Scientist: The target is FliS, a flagellar secretion chaperone from Gammaproteobacteria, and the binder is a nanobody.

Target sequence: MDSYTGVTDASPHQLVQMLLEGALKKIAIVKGLMLRKEIAKKGEVMGQALAIIAGLRSSLDFSAGGDLAVNLDNIYEYVERRLLKANLENNVELLDESTRLINEIKAGWEAIPEESRSRPSEDISVAS

Starting nanobody: QVQLQESGGGLVQAGGSLRLSCAASGRTSSIYSMGWFRQAPGKEREFVATIRASDGATYYTDSVKGRFTISRDNAKNTVYLQMNSLKPDDTAVYYCAATNNPFAGMEFPEFFPYWGQGTQVTVSS

Backbone model:
């Protein structure tokens, strides 16, 4: 905690990574609360997870990001729908699904070559 | 925009092997991930194996780990599924699928817009 403040030198790429990791942490807490049937606290932490996803969506730059931004928005929207359903139904499987999907986003985000991070293009998807 | 053609399905005895192939054509430069899903009679379509073009990462459903291997040709337009130690439970129609989505292209069929016609794999006891 003290060795990294996140707000001083984080690149835009690092900020997205931190938000994705934050969402994963909140979803894990929701799962524990759901299993313990702590419904009021579960709803509070779910709201925090959804706020992180909304922040990720609102930070997308469609003019600069092109197809990448559209792809991420579609996935984030799907995650939001699944988390809302998980919350309504107290469905742990949908939390696990959202966790796997966010981990896929993280893997794809980290796999973007450093020189390609300032230039969204179809070529990123076939460069390897 | 992207067309996928599977081949290599058939009838095989339990314990045997098959190799499925999937050739992609059309706008193949946009393909981020390709892989295989399967559907047994009366069941939902399930994830089997996918490979991501950007870093070569592979994903497998638990029931096929250690038995199935997904690989991609250097030409990058063809993906293979080597299926070893086949079991009757592996009987299904196997579908090749591809996506241009670099962020959800591994196990979620929701984000795969391109599908082949399917090839039948039947494993007899």
């Amino acid at each position: 905690m003290d060795s990294y403040t996140g707000v001083t030198d984080a690149s835009p790429h690092q900020l997205v990574q931190m938000l994705l990791e934050g969402a994963l942490k909140k979803i894990a807490i929701v799962k524990g609360l759901m299993l313990r049937k702590e419904i009021a606290k579960k709803g509070e932490v779910m709201g925090q997870a959804l706020a992180i996803i909304a922040g990720l969506r609102s930070s997308l730059d469609f003019s600069a990001g092109g197809d990448l931004a559209v792809n991420l928005d579609n996935i984030y929207e799907y995650v939001e729908r699944r988390l809302l359903k998980a919350n309504l139904e107290n469905n742990v499987e949908l939390l696990d699904e959202s966790t796997r999907l966010i981990n896929e986003i993280k893997a794809g985000w980290e796999a973007i070559p450093e020189e390609s991070r300032s230039r969204p293009s179809e070529d990123i998807s076939v460069a390897s | 925009q992207v067309q996928l053609q599977e081949s290599g399905g058939g009838l095989v005895q339990a314990g045997g092997s098959l190799r499925l192939s999937c050739a992609a054509s059309g706008r193949t430069s946009s393909i981020y991930s390709m892989g295989w899903f399967r559907q047994a009679p009366g069941k939902e379509r399930e994830f089997v194996a996918t490979i991501r073009a950007s870093d070569g990462a592979t994903y497998y459903t638990d029931s096929v780990k250690g038995r199935f291997t997904i690989s991609r040709d250097n030409a990058k337009n063809t993906v293979y599924l080597q299926m070893n130690s086949l079991k009757p439970d592996d009987t299904a129609v196997y579908y090749c699928a591809a996506t241009n989505n670099p962020f959800a292209g591994m196990e979620f069929p929701e984000f795969f817009p391109y599908w082949g016609q399917g090839t039948q794999v039947t494993v007899s006891s």

Where do they meet?

Colleague: On a mostly helical surface of the target, where hydrophobic residues such as Leu68, Leu72, Ile75, Leu101 and Ile105 lie alongside Tyr78 and the charged Arg100 and Glu104. Numbering is sequential along each chain, without an antibody scheme. Every structure and effect on binding here is a computed best guess, with no measurement behind it.

Scientist: What does the mutation A104V do to predicted complex formation?

Colleague: It is predicted to disfavour it strongly. The binder's Ala104, in CDR3, rests against the target's Ile75, and with valine the model finds no reliable binding arrangement. A branched side chain may be too bulky here.

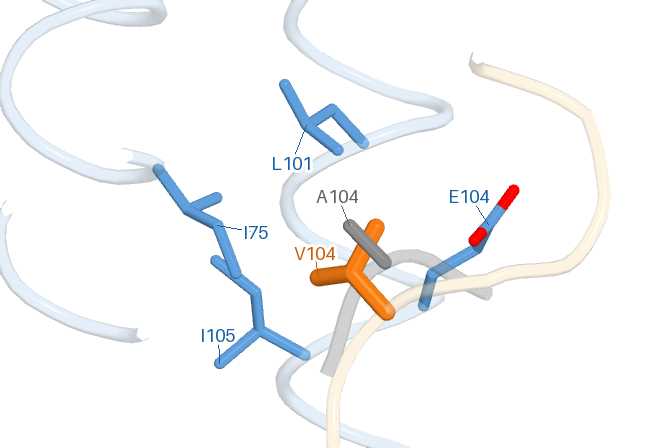
A104V near the target's Ile75, Leu101, Glu104 and Ile105, with the old side chain gray, the new one orange and target residues blue. Only one of the repeated predictions is pictured each time, with dashes for its possible hydrogen bonds; only those that persist from model to model count as bonds in the text.

Scientist: Say we put S30D into the binder. Is the prediction a gain, a loss or no real change?

Colleague: No real change is predicted. Neither serine nor aspartate at this CDR1 position keeps steady contact with the target, so the added charge presumably has little to act on. The starting design remains the current lead.

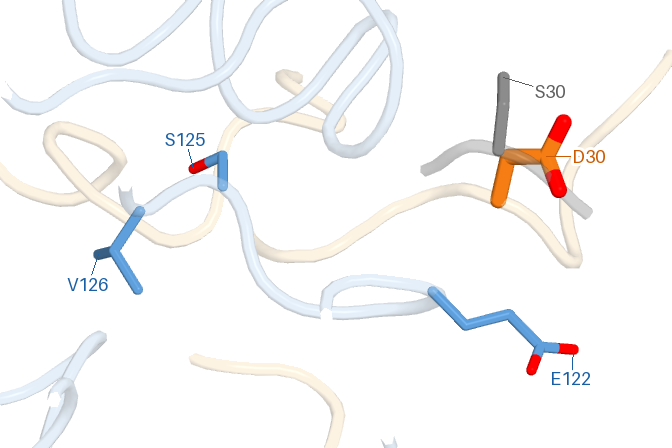
S30D with the target's Glu122, Ser125 and Val126.

Scientist: Is the F103N variant predicted to gain or lose affinity?

Colleague: It is expected to lose a great deal. Phe103 in CDR3 nestles among the target's Leu68, Leu72, Ile105, Gly108 and Trp109, with a backbone-to-backbone hydrogen bond to Ile105. Asparagine leaves the placement uncertain, probably because a small polar amide cannot cover that hydrophobic patch.

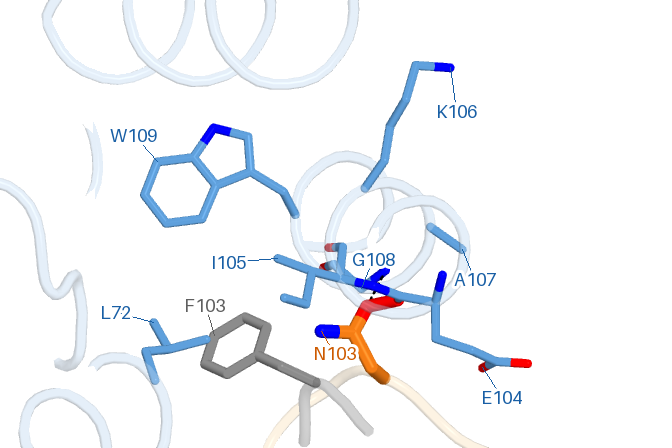
F103N with target residues including Leu72, Ile105, Gly108 and Trp109.

Scientist: If the binder carries Y32F, does predicted binding get stronger?

Colleague: Yes, it is predicted to strengthen, and this variant becomes the current lead. The mutation removes a hydroxyl in CDR1, but neither ring touches the target consistently, so the contacts don't explain the gain.

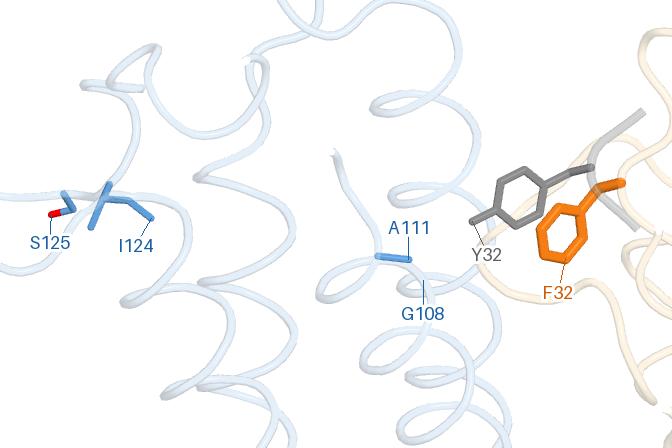
Y32F with the target's Gly108, Ala111, Ile124 and Ser125.

Scientist: With Phe32 carried forward, what is the forecast for complex formation with F111D?

Colleague: It is predicted to be heavily disfavoured. The binder's Phe111, in CDR3, lies against the target's Ile75, Tyr78 and Leu101. With aspartate there is no dependable docking. Losing the ring's broad nonpolar surface is a likely cause, and burying a charge may add to the cost.

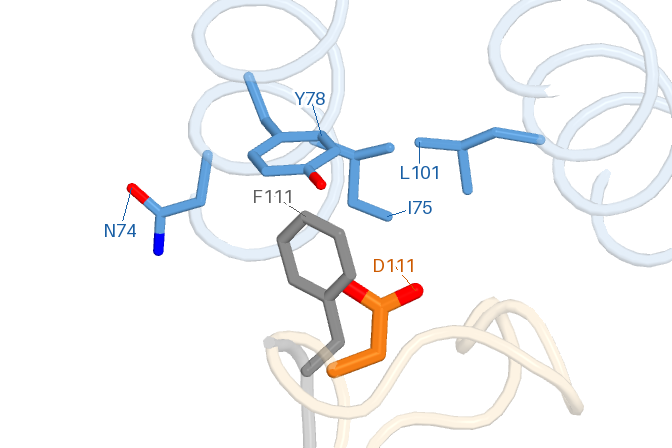
F111D, laid onto the earlier design's pose, with the target's Asn74, Ile75, Tyr78 and Leu101.

Scientist: Suppose we introduce E110S. Predicted gain, loss or neither?

Colleague: A large predicted loss. In the current lead, Glu110 of CDR3 leans on the target's Tyr78 and hydrogen-bonds to it. The serine variant cannot be placed with confidence. Serine can form hydrogen bonds too, but is probably too short to reach the tyrosine.

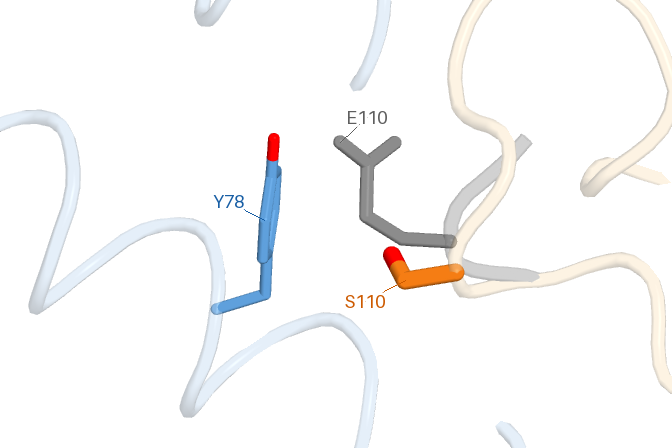
E110S, laid onto the earlier design's pose, with the target's Tyr78.

Scientist: How do you assess the expected affinity of N101H?

Colleague: It is predicted to fall sharply. The binder's Asn101, in CDR3, sits against the target's Asn71, and histidine leaves the complex poorly defined. The ring may not fit where the compact, neutral amide does.

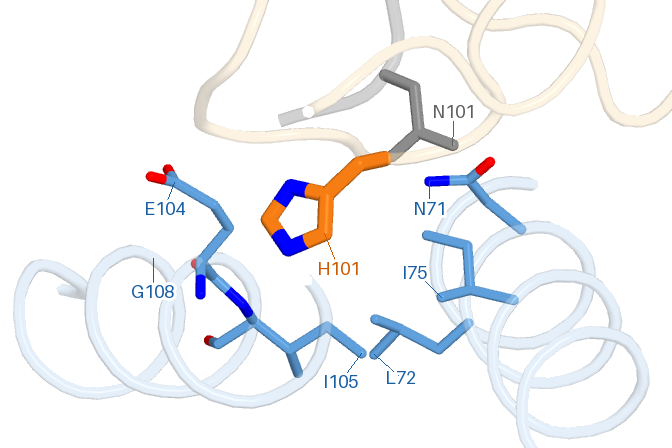
N101H with target residues including Asn71, Leu72 and Ile75.

Scientist: Does the model expect tighter binding with P102I?

Colleague: No, predicted binding stays about the same, so the current lead keeps proline. Both side chains touch the target's Leu68 from this CDR3 position. That suggests another nonpolar group can do the job without proline's rigid ring.

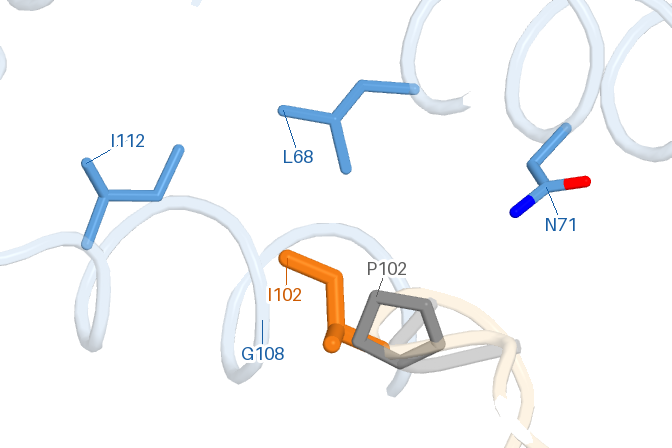
P102I with the target's Leu68, Asn71, Gly108 and Ile112.

Scientist: What is predicted for complex formation with F103S?

Colleague: It is strongly disfavoured in the prediction. In the current lead, Phe103 touches the target's Leu68, Leu72, Gly108, Trp109 and Ile112, and keeps its backbone bond to Ile105. Serine, like asparagine, yields no trustworthy complex. Both could in principle make the backbone bond, so the large hydrophobic side chain seems to be what is missed.

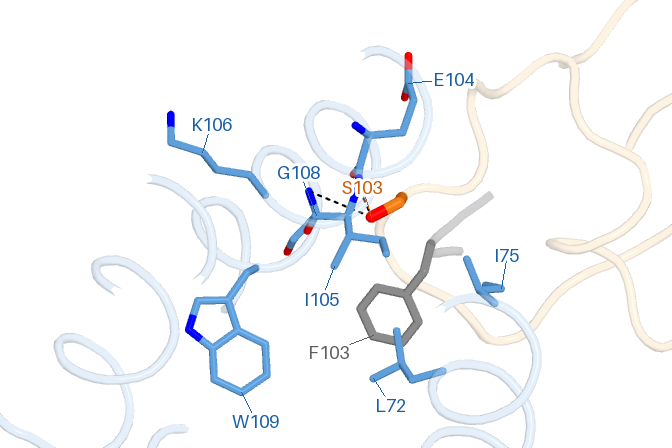
F103S with target residues including Leu72, Ile105, Gly108 and Trp109.

Scientist: Say we make F111M. Does modelled binding rise, fall or hold?

Colleague: Modelled binding falls a long way. Phe111's contacts with the target's Ile75, Tyr78 and Leu101 give way to an uncertain arrangement, as with aspartate. Methionine is nonpolar, so hydrophobicity alone appears insufficient, and the flat, rigid ring probably matters.

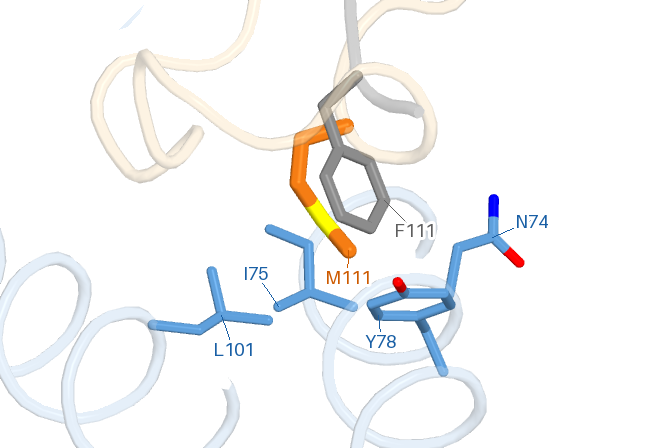
F111M with the target's Asn74, Ile75, Tyr78 and Leu101.

Scientist: Is G105A expected to gain or lose affinity?

Colleague: It is expected to lose a lot. The backbone of Gly105, in CDR3, hydrogen-bonds to the target's Glu104. Alanine only grazes Glu104 and the target's Leu101, and that bond is gone. The binder's Glu110 also loses its hydrogen bond and packing with Tyr78, suggesting that even a methyl group displaces the loop.

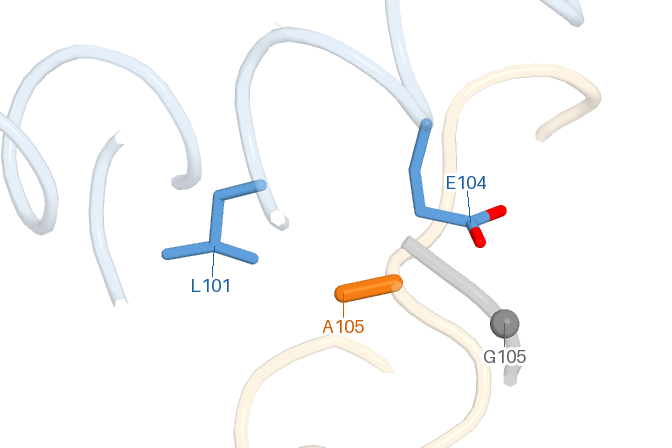
G105A with the target's Leu101 and Glu104.

Scientist: If the binder carries M106I, is stronger binding predicted?

Colleague: Yes, stronger binding is predicted, and the current lead now carries both Phe32 and Ile106. At this CDR3 position, methionine and isoleucine each lie against the target's Glu104 and hydrogen-bond to it through the backbone. The unchanged contacts don't account for the gain, though the less flexible isoleucine might steady the loop.

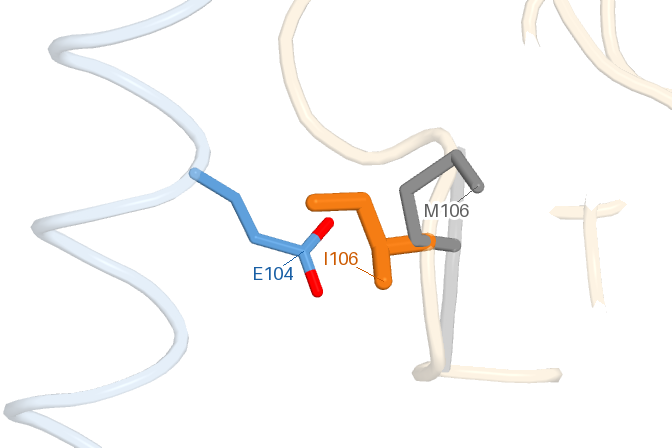
M106I with the target's Glu104.

Scientist: How does N101D affect predicted complex formation?

Colleague: It is predicted to hinder it greatly. Asn101 meets the target's Asn71, whereas the aspartate variant has no convincing placement. Aspartate is nearly the same size, but adds a charge and cannot donate a side-chain hydrogen bond. Taken with histidine, this suggests that both the amide's shape and its chemistry matter.

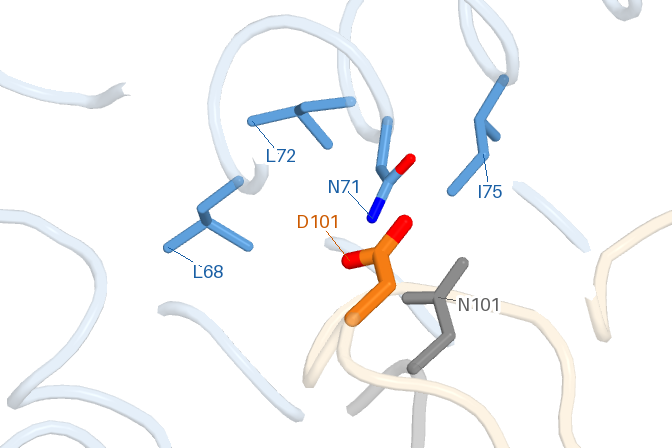
N101D with the target's Leu68, Asn71, Leu72 and Ile75.

Scientist: Suppose we build in G105Y. Expected gain, loss or no real change?

Colleague: A large expected loss. Glycine brings its backbone up to the target's Glu104, while tyrosine leaves the model unsure how the proteins meet. As with alanine, the position seems to need glycine's tiny size or its backbone freedom.

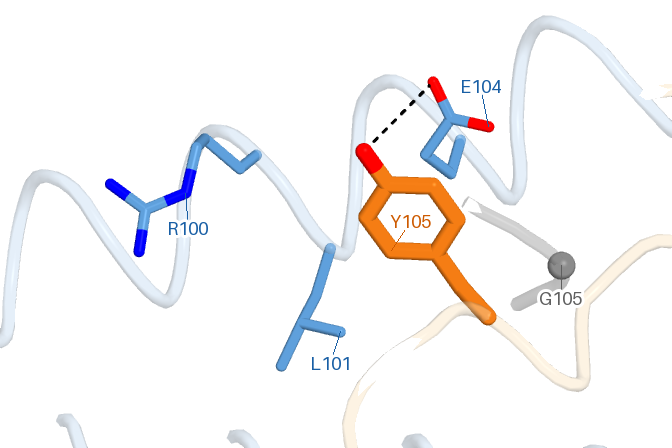
G105Y with the target's Arg100, Leu101 and Glu104.

Scientist: On the current lead, with Phe32 and Ile106, is A104V predicted to gain or lose affinity?

Colleague: Again it is predicted to lose heavily. This time valine does find a place, keeping alanine's contact with the target's Ile75 and also reaching Leu101. The extra contact brings no benefit, plausibly because valine crowds a space suited to alanine.

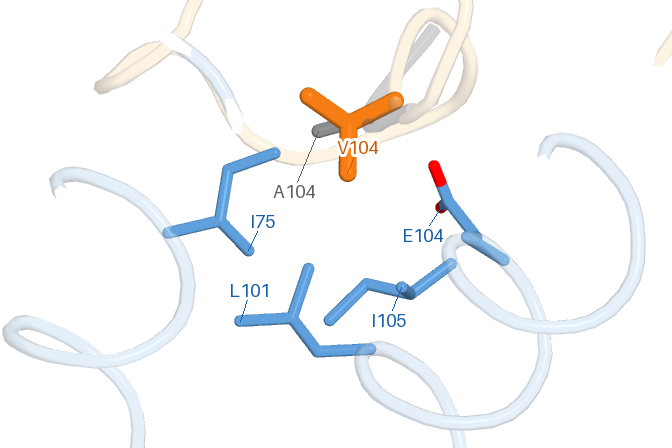
A104V with the target's Ile75, Leu101, Glu104 and Ile105.

Scientist: Which design comes out best overall?

Colleague: The one with Y32F and M106I. Its interface is modelled with confidence, and it is predicted to bind far better than the starting nanobody.

Its sequence is: QVQLQESGGGLVQAGGSLRLSCAASGRTSSIFSMGWFRQAPGKEREFVATIRASDGATYYTDSVKGRFTISRDNAKNTVYLQMNSLKPDDTAVYYCAATNNPFAGIEFPEFFPYWGQGTQVTVSS

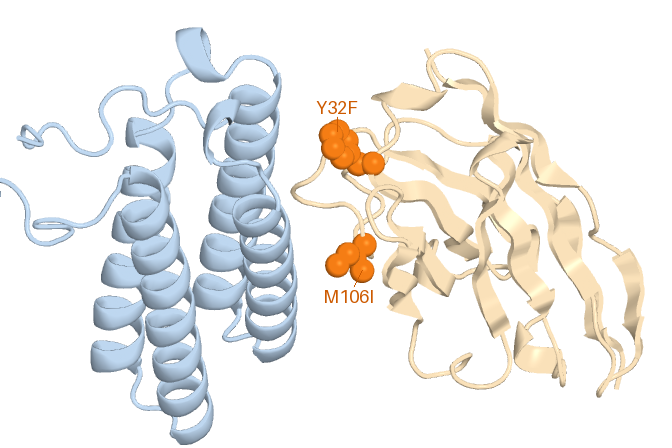
The whole final complex, with the target pale blue, the binder pale orange and the side chains that differ from the start as orange spheres.

Scientist: So what does this target want from a binder?

Colleague: The predictions favour a closely fitted CDR3. They want aromatic rings at binder positions 103, by the target's Leu68, Leu72 and Trp109, and 111, against Ile75, Tyr78 and Leu101. They prefer a neutral amide at 101, a small alanine at 104, glycine at 105 and a glutamate at 110 that reaches Tyr78.

The backbone of binder residues 105 to 107 hydrogen-bonds to the target's Glu104. The binder's Glu107 also forms a salt bridge with Arg100, despite lying near Glu104's like charge, and its Phe108 covers Glu97, Arg100, Leu101 and Glu104. Neither of those side chains is varied here, so their importance is untested.

Isoleucine at 106 and phenylalanine at 32 are favoured, while 30 and 102 tolerate the swaps tried. The predictions argue against replacing the rings at 103 and 111 with polar or flexible groups, adding bulk at 104 or 105, shortening 110, or putting a ring or an acid at 101.